User: The target is the Holliday junction resolvase RecU from Eubacteriales.

Target sequence: MPDPRRQLVGRRSKVSGETFERWISNACEFYLRNGWAHIEKTPEPFHITGKDRDGTVKGYYEKKGQPDYKGILCDGTGIMFEAKHTDGDRIRQNVVTDTQWESLDIYEKFGAHCYVMVSLGLTKFYRVPWATWKKMKELFCHKFMTEQELEPYRLQEKQCTILILEGVELKDENTEDRACGKAQSD

Starting minibinder: KRPINAEKFEDKFIELAKAEYKKRYGKDPSEKELDEFIMELMDADPSTPEGQKNYETLLNLLDAAAKVQ

Expert: All structures and binding effects described here are computed predictions, not laboratory measurements.

User: Binder F13, in helix 1, packs against target C160. What does F13R do?

Expert: It is predicted to diminish binding, so the starting design remains the running best. Arginine only grazes target F30, C160 and T161, and binder F9 loses C160 as the pose shifts. This largely nonpolar patch probably prefers a ring to a charge.

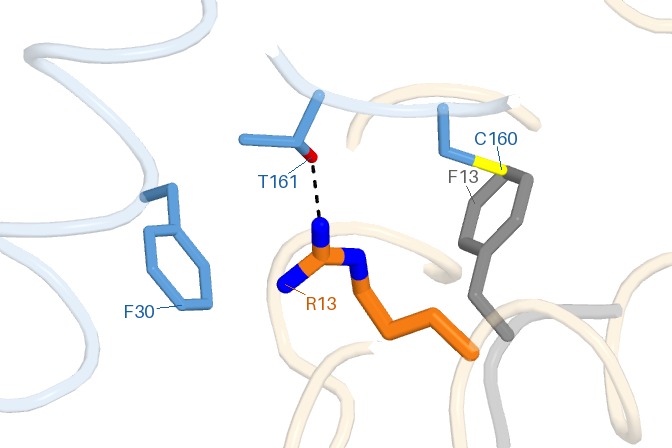
F13R beside target F30, C160 and T161, with the old side chain gray, the new one orange and target residues blue. Here and below, any dashes link polar atoms that lie close in one sampled model; a bond that most other predictions lack is treated as absent in the text.

User: Binder E7, also in helix 1, lies near the like charge of target E166. How does E7Y fare?

Expert: This variant is far inferior by the score and is dropped. No reliable pose emerges. Removing a repulsion might seem helpful, and the contacts leave the result unexplained.

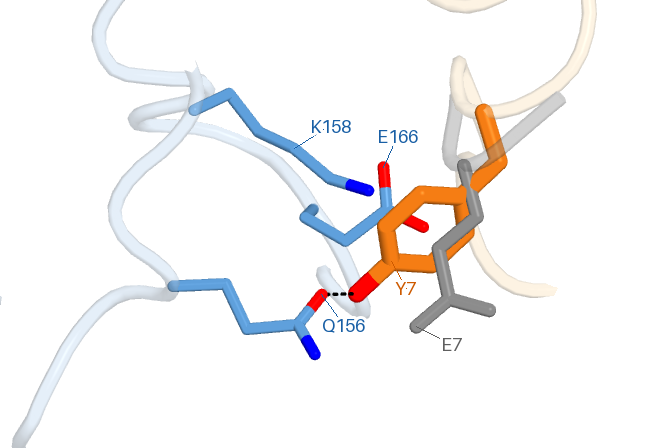
E7Y with target Q156, K158 and E166.

User: In helix 3, binder D63 packs against target R33 and forms a salt bridge with it. What about D63E?

Expert: The score is essentially unchanged, and D63 stays. Glutamate preserves both interactions in a shifted pose, suggesting that either acid can pair with this arginine.

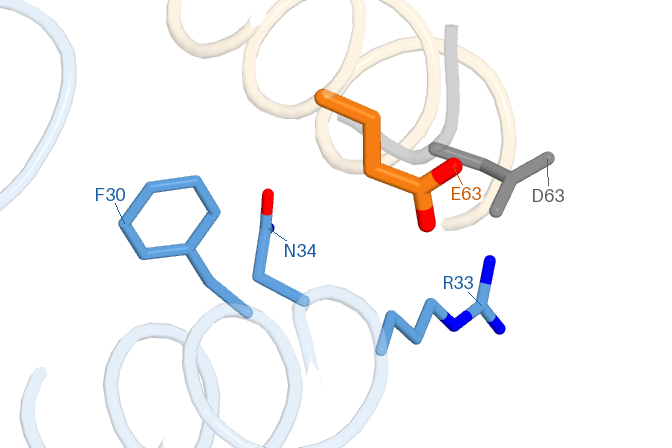
D63E with target F30, R33 and N34.

User: At the binder's N-terminus, K1 brushes target E169, L170 and D172, while R2 packs on L170 and shares a backbone hydrogen bond with it. What if K1R and R2K come together?

Expert: The pair is computed to be favorable and enters the running best. R1 rests on target W36, while K2 has no lasting contact. The pose shifts, bringing binder I4 onto target F30, F9 onto target L163, and N60 into a hydrogen bond with target R33. Arginine's flat end may suit tryptophan, but neither edit can be credited alone.

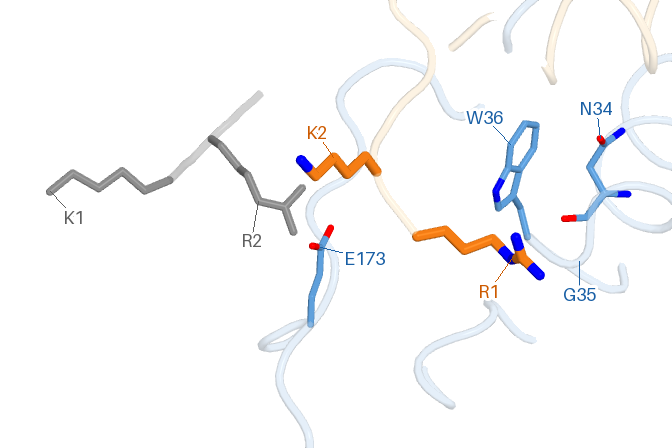
K1R and R2K near target N34, G35 and W36, with the old binder laid onto the new pose.

User: Binder I38, in helix 2, touches target Q159, and L62, in helix 3, touches target F30, C160 and T161. How do I38F and L62M do together?

Expert: The variant is inferior by the score, so neither is kept. F38 still meets Q159, but M62 retains only F30, and in the shifted pose binder D35 loses a hydrogen bond to Q159. Those losses may explain it, though either edit could be responsible.

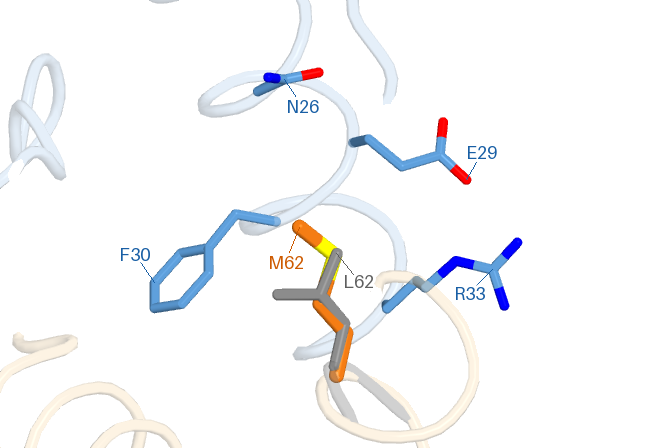
L62M near target N26, E29, F30 and R33, with the old binder laid onto the new pose.

User: In the running best, binder D35 in helix 2 makes that hydrogen bond to target Q159. What happens with D35V?

Expert: It is predicted to diminish binding greatly and is discarded. Valine hardly reaches target Q159 or C160, the pose moves, and binder F9 leaves C160 and T161. The hydrogen bond, which valine's side chain cannot make, probably helps hold the binder in place.

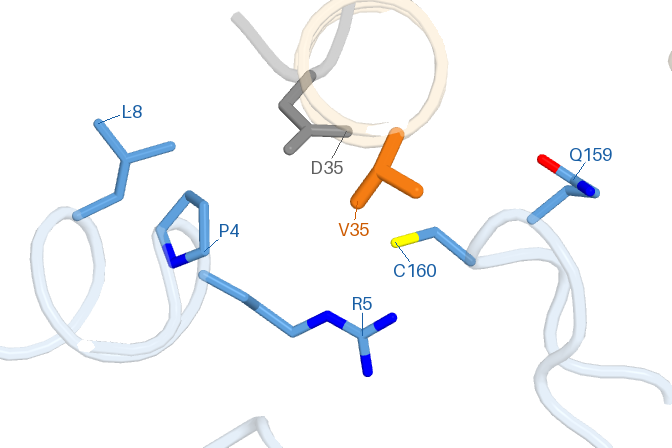
D35V with target L8, Q159 and C160.

User: Binder A6, at the start of helix 1, only skims target Q156, K158, L163 and E166. And A6P?

Expert: This edit is predicted to boost binding and is carried forward. Proline packs against target L163 and A183, and the backbone of binder A44 gains a hydrogen bond to target R22. Proline is often tolerated in a helix's first turn, where it may add rigidity along with nonpolar contact.

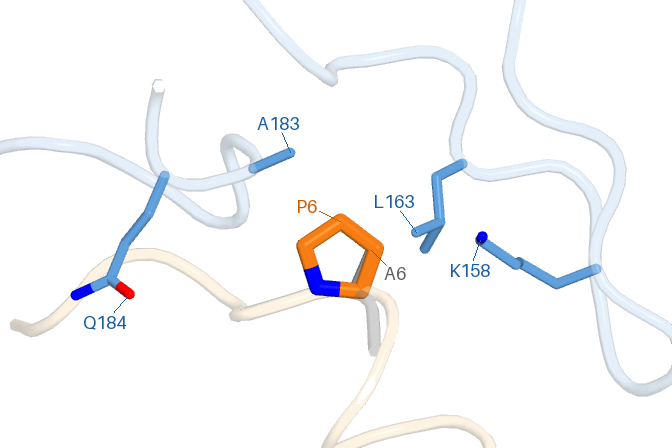
A6P near target K158, L163 and A183, with the old binder laid onto the new pose.

User: Binder L62 still sits against target F30, C160 and T161. What does L62Q do?

Expert: It is computed to be strongly unfavorable, and leucine stays. Glutamine keeps F30 and hydrogen bonds to the C160 backbone, but no longer packs on C160 or T161. One polar bond apparently cannot replace leucine's hydrophobic fit.

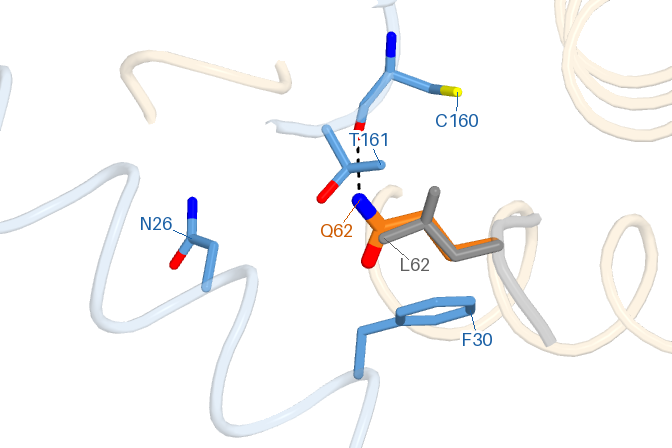
L62Q with target F30, C160 and T161.

User: Suppose that same leucine is replaced through L62K, along with N5Q in the binder's opening loop, where N5 barely meets target Q184?

Expert: By the score this variant is far inferior, and both edits are dropped. It yields no dependable pose. A charge at 62 is a plausible cause, given the glutamine result, but the effect of N5Q cannot be separated.

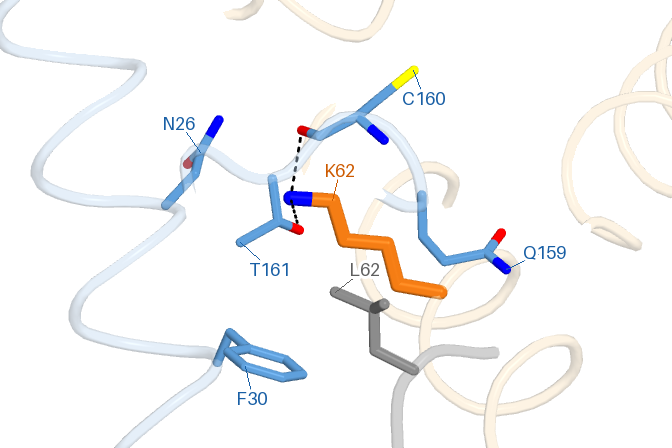
L62K with target F30, C160 and T161.

User: Binder A66, late in helix 3, contacts target F30. How does A66Y turn out?

Expert: It is superior by the score and joins the running best. Tyrosine packs on target F30 and N34 and hydrogen bonds to target W36, although binder I4 loses W36. A ring with a polar tip seems to suit this partly aromatic, partly polar surface.

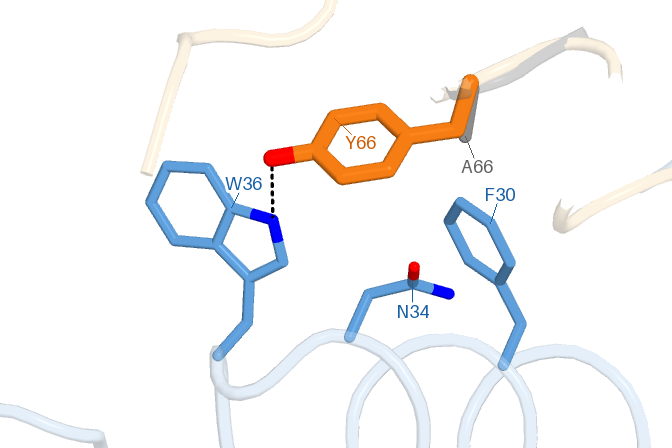
A66Y with target F30, N34 and W36.

User: Binder E10, in helix 1, packs on target K158 and hydrogen bonds to the Q159 backbone. Binder D43, in helix 2, hydrogen bonds to target W23. What about E10Q with D43V?

Expert: Predicted binding is about the same, so neither is adopted. Q10 packs on target E157 and K158 and hydrogen bonds to T161, while V43 scarcely touches target T19, R22 and W23. Binder F9, F13 and L62 all lose target C160. Gains and losses may cancel.

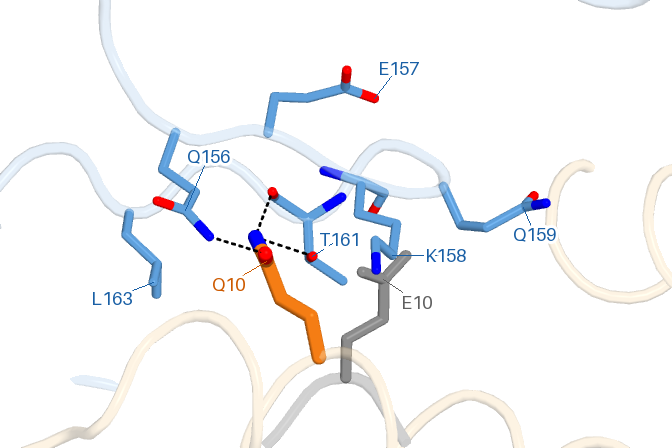
E10Q with target E157, K158, Q159 and T161.

User: Binder M42, in helix 2, packs on target W23 and C160, and its backbone hydrogen bonds to target N26. What does M42K change?

Expert: It is computed to be favorable and becomes part of the running best. Lysine keeps the W23 and N26 contacts, trades C160 for target Q159, and hydrogen bonds to the Q159 backbone. Binder E10 also gains a bond to the C160 backbone. Lysine's carbon chain probably stands in for methionine while its amine adds a polar anchor.

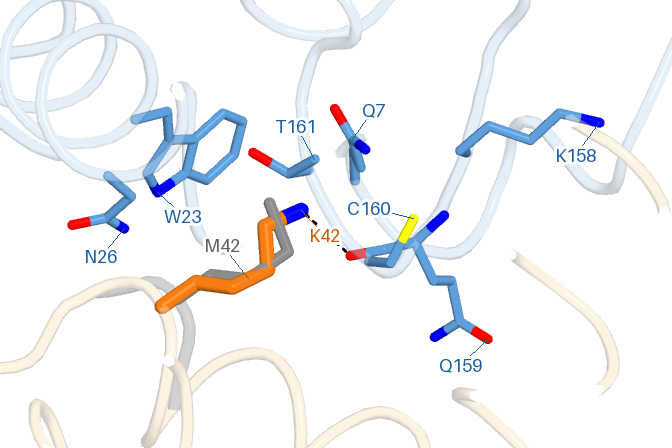
M42K with target W23, N26, Q159 and C160.

User: Binder E31, in helix 2, has no persistent contact with the target. What about E31R?

Expert: The edit is computed to be neutral and is left out. Arginine finds no steady partner either, which is probably why reversing the charge matters little.

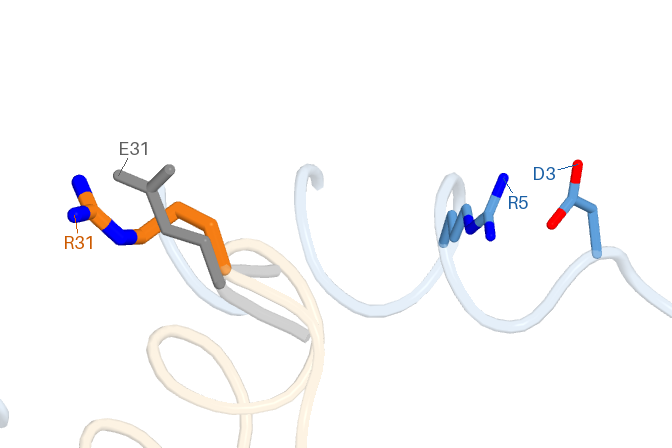
E31R with target D3 and R5.

User: Binder R1 now lies against target W36 and C74. How does R1M compare?

Expert: The two are about level by the score, and arginine stays. Methionine touches the same residues, suggesting that a long side chain serves here with or without a charge.

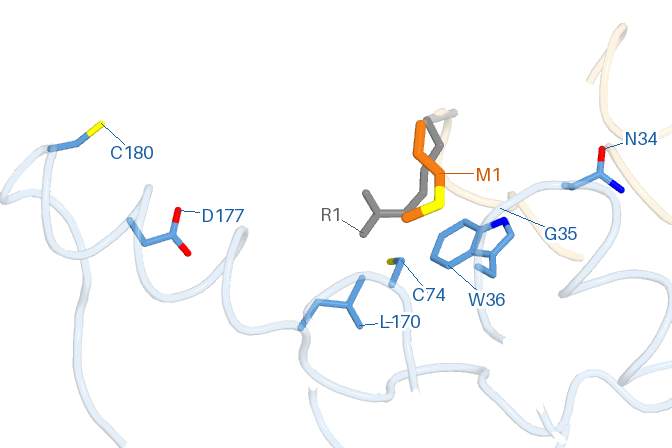
R1M with target W36 and C74.

User: Binder L59, in helix 3, packs on target E29 and R33. And L59M?

Expert: No real change in binding is predicted, so leucine is retained. Methionine keeps both contacts and adds target N26, so this spot appears to accept either nonpolar chain.

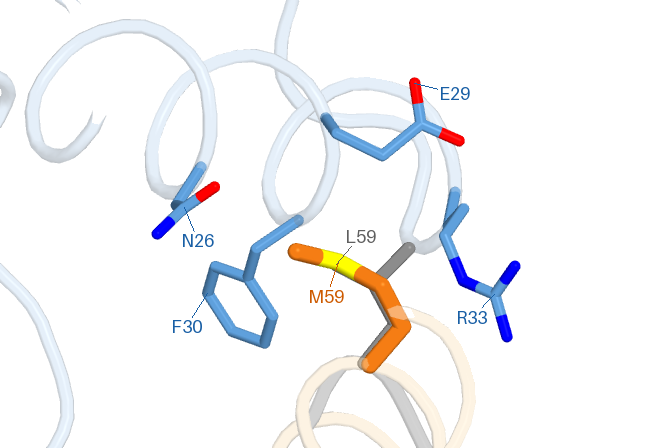
L59M with target N26, E29 and R33.

User: Which design is best overall?

Expert: The one carrying K1R, R2K, A6P, A66Y and M42K. It is far superior to the start by the score, and its interface is predicted with confidence.

Final sequence: RKPINPEKFEDKFIELAKAEYKKRYGKDPSEKELDEFIMELKDADPSTPEGQKNYETLLNLLDAAYKVQ

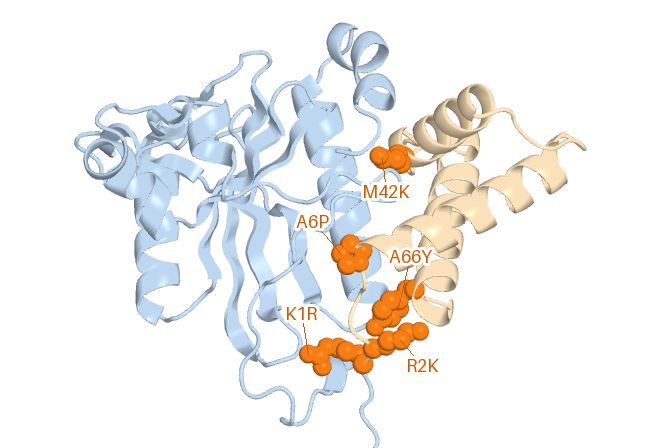
The final complex, with the target pale blue, the binder pale orange and side chains that differ from the start as orange spheres.

User: What does this target want from a binder?

Expert: The predictions favor nonpolar cover for target F30, C160, T161 and L163, supplied by binder I4, P6, F9, F13 and L62. Near target W36, they favor tyrosine at binder position 66 and accept arginine or methionine at position 1.

Around that core, they favor well-placed polar groups. Binder D35 hydrogen bonds to target Q159, while E10 and K42 bond to the target backbone there, with K42 also lying against target W23. Either acid at binder position 63 pairs with target R33. Binder positions 31 and 59 tolerate the alternatives tried.

The predictions argue against arginine at binder position 13, polar replacements for L62, valine in place of D35 and, for unclear reasons, tyrosine at position 7.